Engineer: The target is a DUF3892 domain-containing protein from Candidatus Saccharibacteria: MAVRIRAITKPEGDERYEAISHYWANDVRGILIPLERNWFIDWLDANGTYAFVSEDGDEARCDVKYNGHVRFLQTRADASRANNLLNLPRKRL

The starting nanobody, numbered sequentially rather than by an antibody scheme, is: QVQLVESGGGLVQAGGSLRLSCAASERSSGIAAMGWFRQAPGKEREFVAAIFYLGGNTDYADSVKGRFTISRDNNKNTISLQMNSLKPEDTAVYYCAAQRVGSRFRGAESYDHWGQGTQVTVSS

Backbone model:
Amino acid sequence: MAVRIRAITKPEGDERYEAISHYWANDVRGILIPLERNWFIDWLDANGTYAFVSEDGDEARCDVKYNGHVRFLQTRADASRANNLLNLPRKRL
Amino acid sequence: QVQLVESGGGLVQAGGSLRLSCAASERSSGIAAMGWFRQAPGKEREFVAAIFYLGGNTDYADSVKGRFTISRDNNKNTISLQMNSLKPEDTAVYYCAAQRVGSRFRGAESYDHWGQGTQVTVSS
């Protein structure tokens, strides 16, 4: 039930986690789809699960954070540098 | 550039059944959910059912629960709506709709792409 994030949507040049507007994951059809940030966080909570990044067989869990304005996902601080949300491929909507 | 095409509408006696289908174009990657709305004359368009592709979850309006079933075809971007135990108040134009980005909101404003609609008429 955990969801692997495979790409992100964010403004070019903005390297903050809270700048990510959409997370991309494979759905039950195997199709990569965009997931709006708030919807996806609500979905993870409703299903009692989490999102993660995976590279070369290593996984890094993402936590839900709140900066006073928006909720967002952030890769755990103890994850390897290769397994960071901000290192994922970019995709436009 | 998602195109949605409905089929399967028609005239049916009360208590009968119909099956609607909606095919999304082959350029449907990036669709997070598909669903059905309906609009009777003089009424607002109302939510009927949806399927969300991330987890395969379904959602139904209370007025159709237990009578209508939404389903997907794993090999194609097609959804169906099986409508059983039809009532005259189910008479409406039924619209297929799609969300590029998933939303739990049932409002029509959360859907980005729409079909042309197919008429369902239930006679008493």
């Amino acid at each position: 039930m955990a969801v692997r994030i495979r790409a992100i949507t964010k403004p070019e040049g903005d390297e903050r986690y809270e700048a990510i507007s959409h997370y991309w994951a494979n759905d039950v059809r195997g199709i990569l789809i965009p997931l709006e940030r708030n919807w996806f966080i609500d979905w993870l909570d409703a299903n009692g699960t989490y999102a993660f990044v995976s590279e070369d067989g290593d996984e890094a869990r993402c936590d839900v954070k709140y900066n006073g304005h928006v909720r967002f996902l952030q890769t755990r601080a103890d994850a390897s540098r290769a397994n960071n949300l901000l290192n994922l491929p970019r995709k436009r909507l | 550039q998602v195109q949605l095409v409905e089929s399967g509408g028609g005239l049916v006696q009360a208590g009968g059944s119909l099956r609607l289908s909606c095919a999304a174009s082959e350029r449907s990657s990036g669709i997070a959910a598909m669903g059905w709305f309906r609009q009777a004359p003089g009424k607002e368009r109302e939510f009927v059912a949806a399927i969300f592709y991330l987890g395969g979850n379904t959602d139904y309006a209370d007025s159709v629960k237990g009578r209508f079933t939404i389903s997907r075809d794993n090999n194609k971007n097609t959804i169906s709506l099986q409508m059983n135990s039809l009532k005259p108040e189910d008479t409406a134009v039924y619209y297929c709709a799609a969300q590029r980005v998933g939303s739990r909101f049932r409002g029509a404003e959360s859907y980005d792409h729409w079909g042309q609609g197919t008429q369902v008429t239930v006679s008493s």

Where does it sit?

Analyst: Across the target's P34–E36 strand, helical residues W39, F40 and W43, and the D27–R29 stretch. All structures and binding effects here are computed and await experimental confirmation. Each mutant is compared with the parent, the best design so far.

Engineer: In CDR3, S103 grazes target W39. What does S103F do?

Analyst: Predicted binding is reduced, and no reliable pose emerges. The ring may be too bulky there.

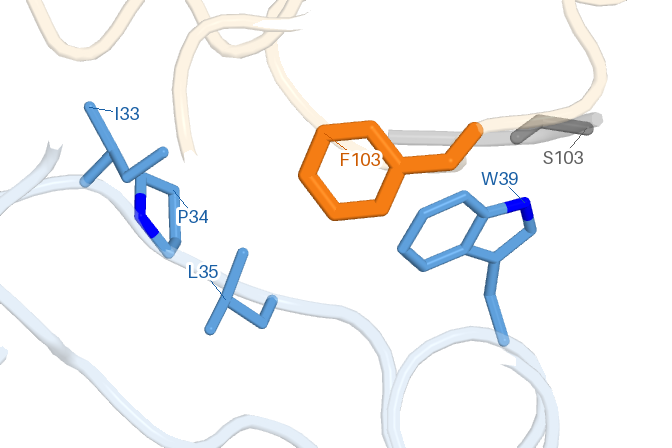
S103F near target P34 and W39, with the old side chain gray, the new orange and target residues blue. Throughout, dashed lines are the polar contacts of just the one model drawn; the text counts only contacts that most of the models share.

Engineer: What about F52L, L54V and R104I? F52 and R104 brush target W39, while CDR2's L54 packs against target L35, W39, F40 and W43.

Analyst: Predicted binding is reduced, with no dependable pose. Valine may be too short for that hydrophobic patch, though any of the changes could contribute.

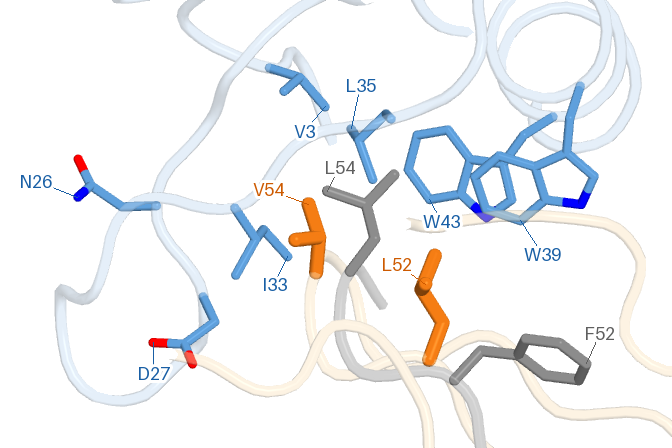
L54V and F52L near target L35, W39 and W43.

Engineer: Take G30T, I31F and F52Y. In CDR1, G30 skims target L32 and P34, and I31's backbone hydrogen-bonds to target R29; F52 grazes target W39.

Analyst: Predicted binding is essentially unchanged, so the parent stays. Y52 rests on target W39 and T30 remains peripheral. F31 keeps the bond, which needs no particular side chain.

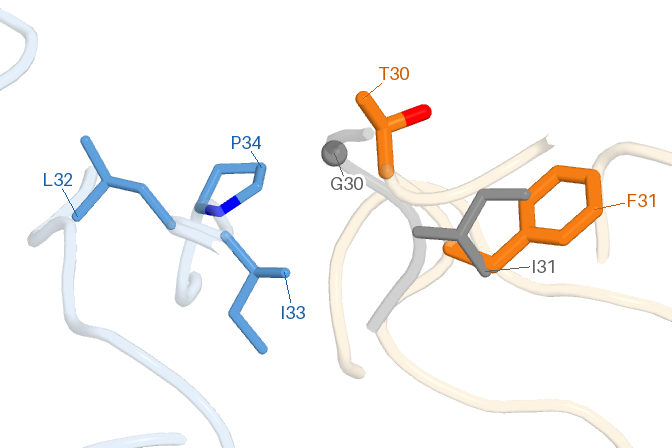
I31F and G30T near target L32, I33 and P34.

Engineer: CDR3's G102 lightly touches target P34, E36 and W39. And G102A?

Analyst: Predicted binding is greatly improved, making this the parent. A102 forms backbone hydrogen bonds with target P34 and E36 and packs against target L35 and W39. Binder F52 settles on target W39, and binder N57 hydrogen-bonds to target W43. Alanine probably steadies the flexible loop against the strand while adding a small hydrophobic contact.

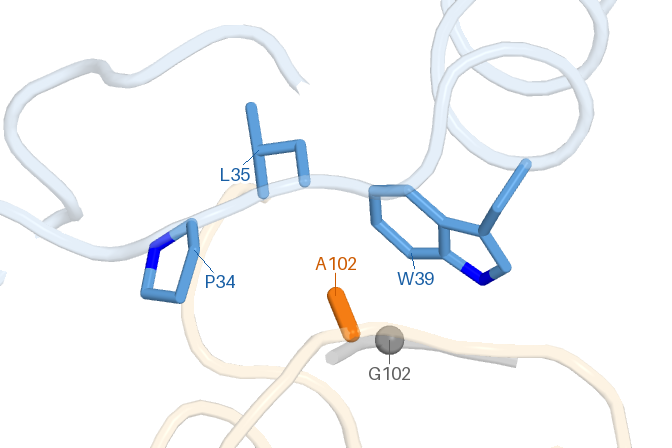
G102A beside target P34, L35 and W39.

Engineer: How do G55S and V101I fare? G55 skims target V28 and W43; V101 rests on target P34.

Analyst: Predicted binding is sharply reduced. S55 hydrogen-bonds to target W43, and I101 adds target H22, E36 and L93. However, binder N57 loses its bond to target W43 and binder A102 leaves target L35, so the extra bulk may displace better contacts.

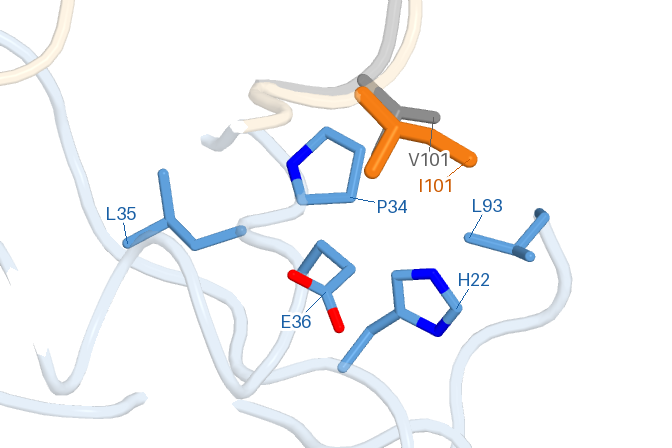
V101I among target H22, P34, E36 and L93.

Engineer: Consider S103T with F105Y, in CDR3. S103 grazes target W39, and F105 has no lasting contact.

Analyst: Predicted binding is improved, and both carry forward. T103 only brushes target E36 and W39, and Y105 makes no persistent contact, so the interface doesn't explain the gain.

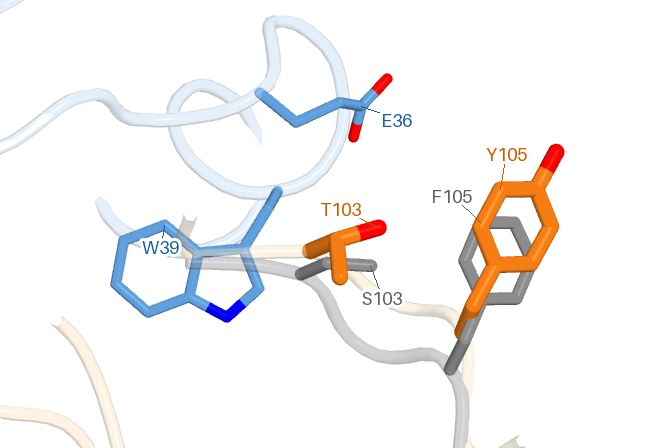
S103T and F105Y near target E36 and W39.

Engineer: What of S28L and N57S? S28 skims target R29; N57 packs against and hydrogen-bonds to target W43.

Analyst: Predicted binding is about unchanged, and neither is kept. S57 loses that bond, but L28's backbone bonds to target R29, and binder T103 and R104 bond to target E36, perhaps compensating.

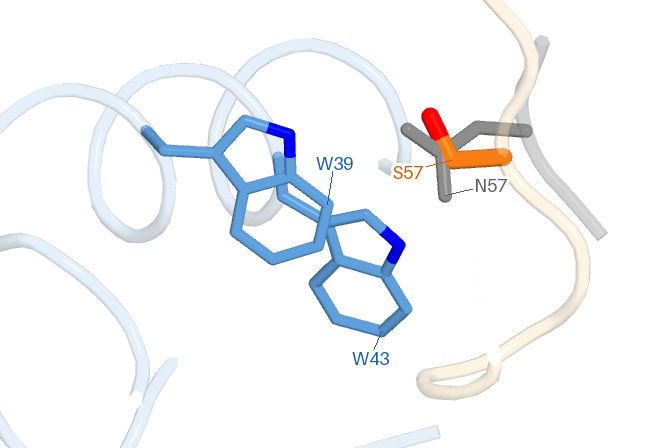
N57S near target W39 and W43.

Engineer: In this parent, R104 lies against target N38 and W39 and forms a salt bridge with target D42, though near target R71's like charge. What does R104D do?

Analyst: It leaves predicted binding reduced. Aspartate gives up the packing and salt bridge and sits near target D42, likely repelling it in this setting.

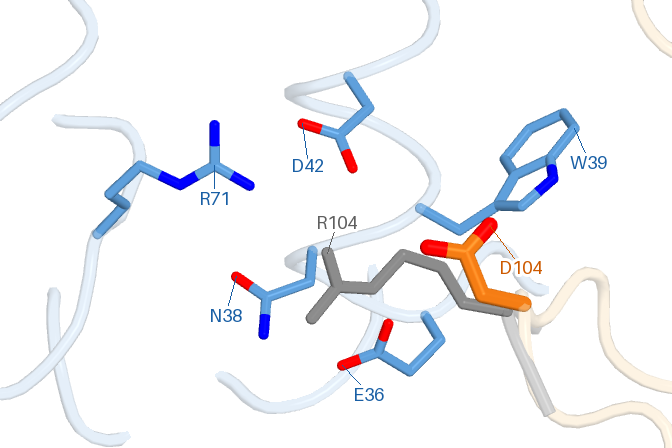
R104D near target N38, W39, D42 and R71.

Engineer: And F52R, L54Q and V101T? F52 contacts target W39, L54 the hydrophobic patch, and V101 target P34.

Analyst: Predicted binding is greatly reduced, without a credible pose. Making these hydrophobic contacts polar together plausibly removes the drive to bury them.

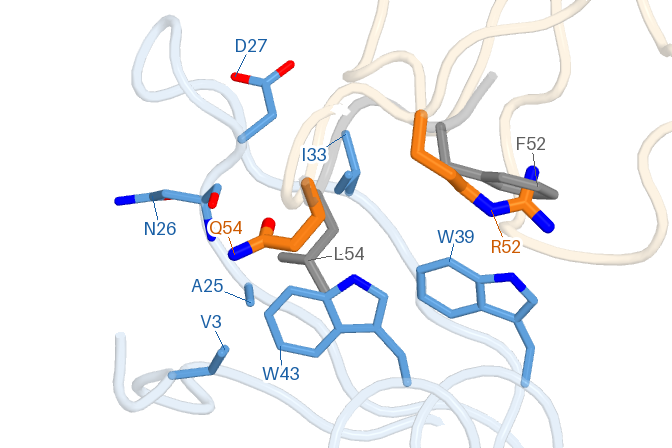
L54Q and F52R near target I33, W39 and W43.

Engineer: Suppose we combine I31F, F52Y and Y53F. I31 bonds to target R29 and F52 contacts target W39. Y53 lies against target D27 and R29, with a backbone bond to target V28.

Analyst: Predicted binding is reduced. Those contacts persist, but binder N57 stops packing on target W43, and framework R72 nears target R29's like charge. The first two changes were tolerated earlier, which casts suspicion on losing Y53's hydroxyl without proving it.

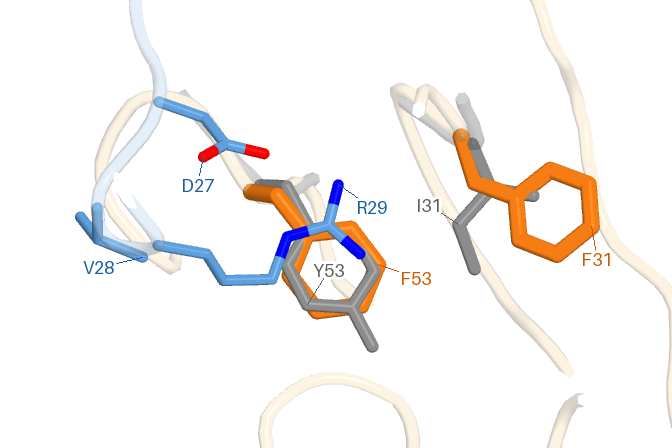
Y53F and I31F near target D27, V28 and R29.

Engineer: What happens with G55F and A102Y? G55 skims target V28 and W43, while A102 pairs with the target strand and packs against target L35 and W39.

Analyst: Predicted binding is strongly reduced. F55 reaches target M1 and W43, but Y102 loses the bond to target E36, and binder L54 leaves target W39 and F40. The rings probably crowd the interface.

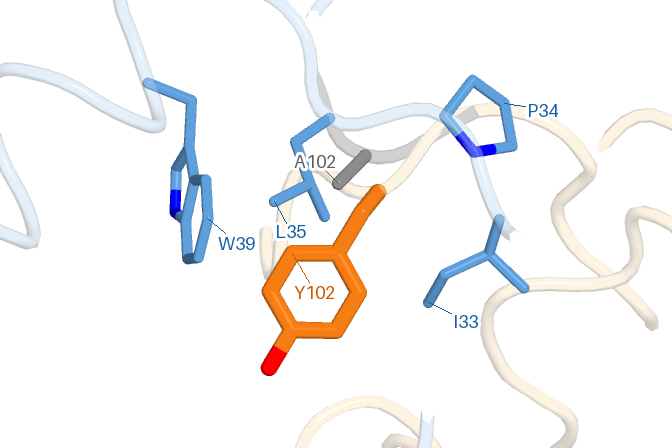
A102Y beside target P34, L35 and W39.

Engineer: F52 rests on target W39. How about F52T alone?

Analyst: Here predicted binding is reduced. Threonine still contacts target W39, but presumably covers less of it.

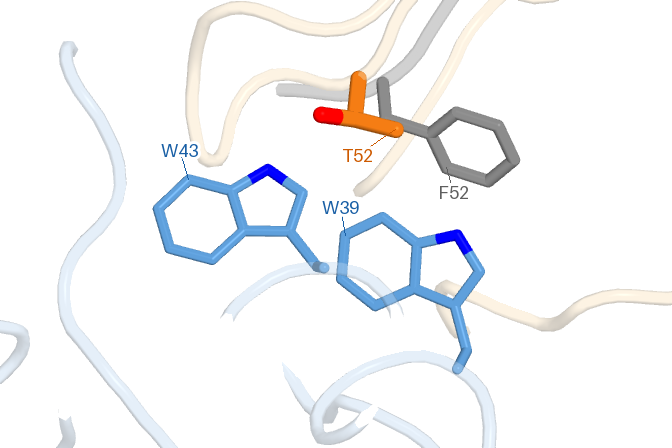
F52T near target W39 and W43.

Engineer: And F52T, R104D and S110K together? F52 contacts target W39, R104 bridges to target D42, and CDR3's S110 has no lasting contact.

Analyst: Predicted binding is improved, and all three enter the parent. T52 stays on target W39, D104 merely grazes it, and K110 makes no persistent contact. Hydrogen bonds appear from binder N57 to target N47, framework N77 to target R29, and binder T103's backbone to target W39. F52T and R104D each hurt alone, so the combination may reseat the loops; S110K's own effect is unknown.

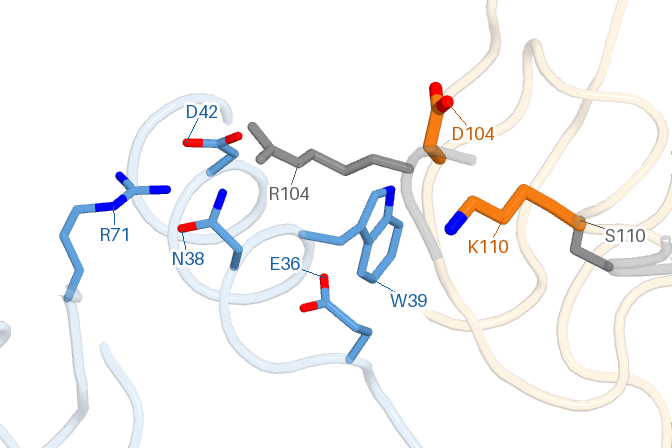
R104D and S110K, with target W39, D42 and R71.

Engineer: What about T52I, Y53K and V101N? T52 contacts target W39, Y53 target D27–R29, and V101 target P34 and E36.

Analyst: Predicted binding is heavily reduced, and the pose becomes uncertain. Lysine might repel target R29, and asparagine may suit target P34 poorly, but neither is isolated.

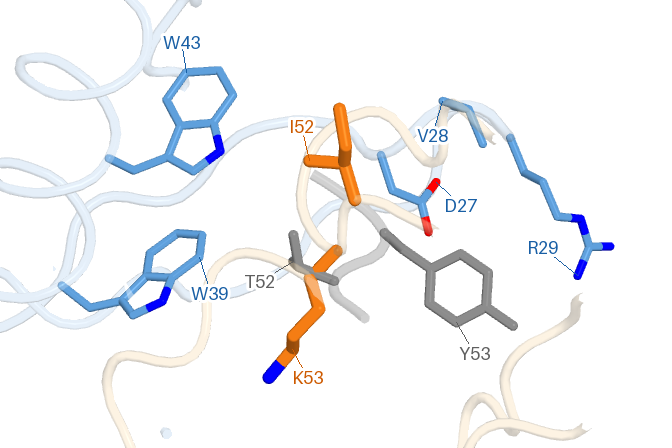
Y53K and T52I near target D27, R29 and W39.

Engineer: CDR3's R100 brushes target P34 and L93. Does R100N matter?

Analyst: Predicted binding is effectively unchanged, so R100 stays. N100 still grazes target P34, suggesting a peripheral position.

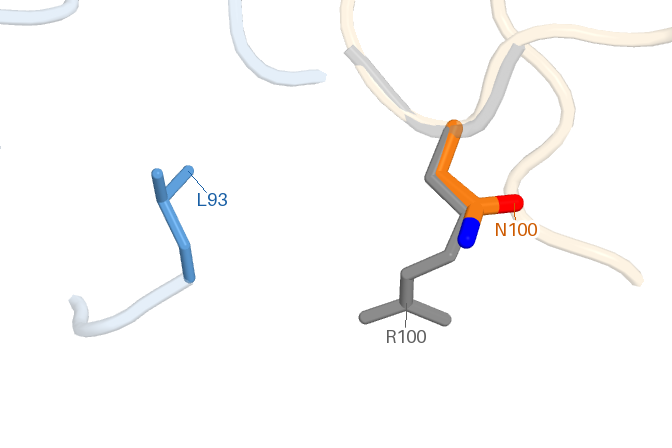
R100N near target L93.

Engineer: And Y53L with R100E? Y53 lies against target D27 and R29; R100 skims target P34 and L93.

Analyst: For this pair, predicted binding is reduced. L53 keeps target D27 and the backbone bond to target V28 but loses target R29, while E100 only brushes target P34. An aromatic face probably suits that arginine better, though the charge reversal could also matter.

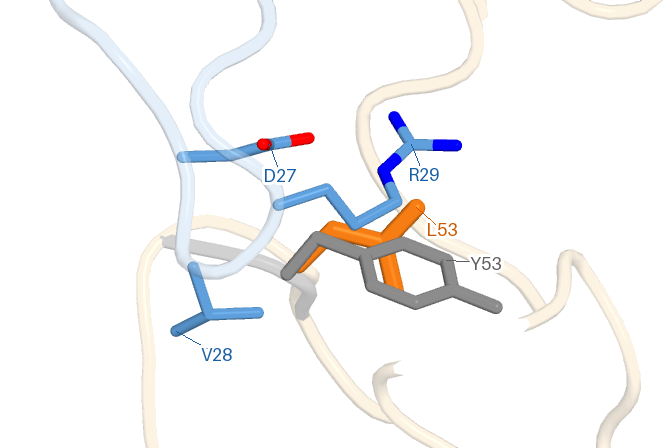
Y53L beside target D27, V28 and R29.

Engineer: Take N57L and A102P. N57 hydrogen-bonds to target W43 and N47, and A102's backbone to target P34 and E36.

Analyst: Predicted binding is greatly reduced. Both positions keep their packing but lose those bonds, and binder T103 and Y105 lose their hold on target W39. Leucine's side chain cannot hydrogen-bond and proline lacks a backbone NH, which likely explains the loss.

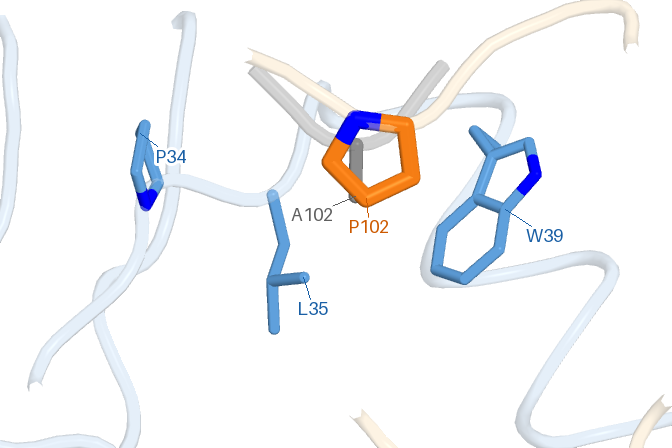
A102P beside target P34, L35 and W39.

Engineer: What of L54I, V101L and Y105K? L54 fills the hydrophobic patch, V101 contacts target P34 and E36, and Y105 now rests on target W39.

Analyst: Predicted binding is steeply reduced, with no trustworthy pose. Shape may matter as well as hydrophobicity at 54 and 101, although losing Y105's ring could contribute.

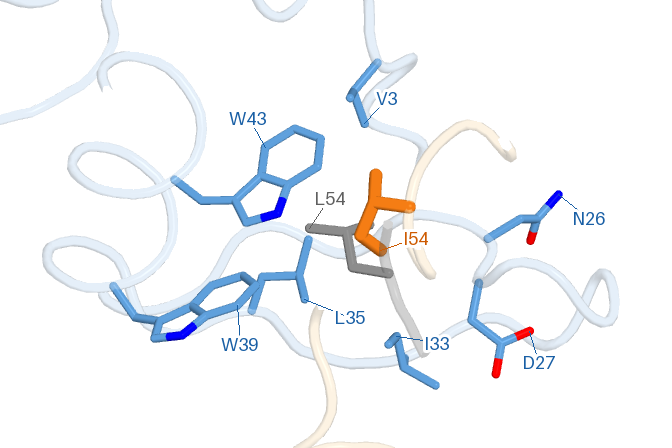
L54I near target L35, W39 and W43.

Engineer: How about Y53W, R100V and T103I? Y53 contacts target D27–R29, R100 skims target P34 and L93, and T103's backbone bonds to target W39.

Analyst: Predicted binding is greatly reduced, and no pose is convincing. Larger side chains at 53 and 103 may not fit, but the cause is unresolved.

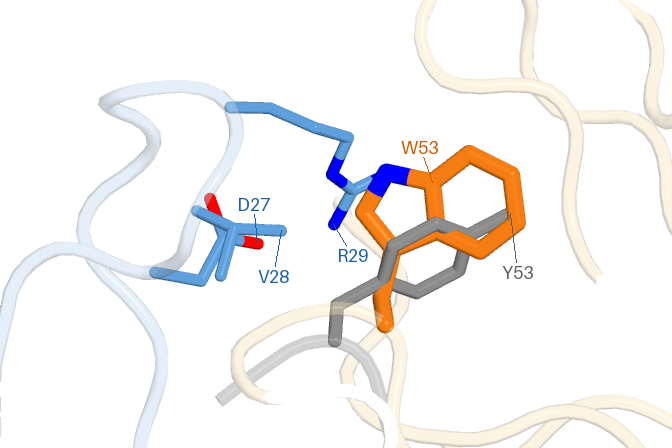
Y53W laid onto the parent's pose, near target D27, V28 and R29.

Engineer: Which design is best overall?

Analyst: The one carrying F52T, G102A, S103T, R104D, F105Y and S110K. Its modelled interface is confident, and predicted binding is greatly improved over the start: QVQLVESGGGLVQAGGSLRLSCAASERSSGIAAMGWFRQAPGKEREFVAAITYLGGNTDYADSVKGRFTISRDNNKNTISLQMNSLKPEDTAVYYCAAQRVATDYRGAEKYDHWGQGTQVTVSS

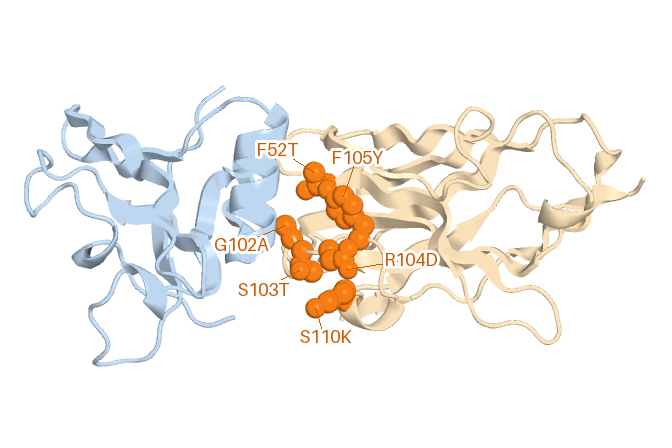
The final complex, target pale blue and binder pale orange, with side chains differing from the start as orange spheres.

Engineer: So what does this target want from a binder?

Analyst: The predictions favor alanine at 102, with its backbone paired to target P34 and E36, flanked by valine at 101 and a small threonine at 103. They favor leucine at 54 in the target's L35, W39, F40 and W43 patch, tyrosine at 53 against target D27 and R29, and a hydrogen-bonding asparagine at 57 toward target W43 and N47. Binder T52 and Y105 also cover target W39, but T52 and D104 are favored only in combination with K110.

They disfavor bulk at 55 and 101–103, proline at 102, and polar replacements at 54 and 101, though most of that evidence comes from combined changes.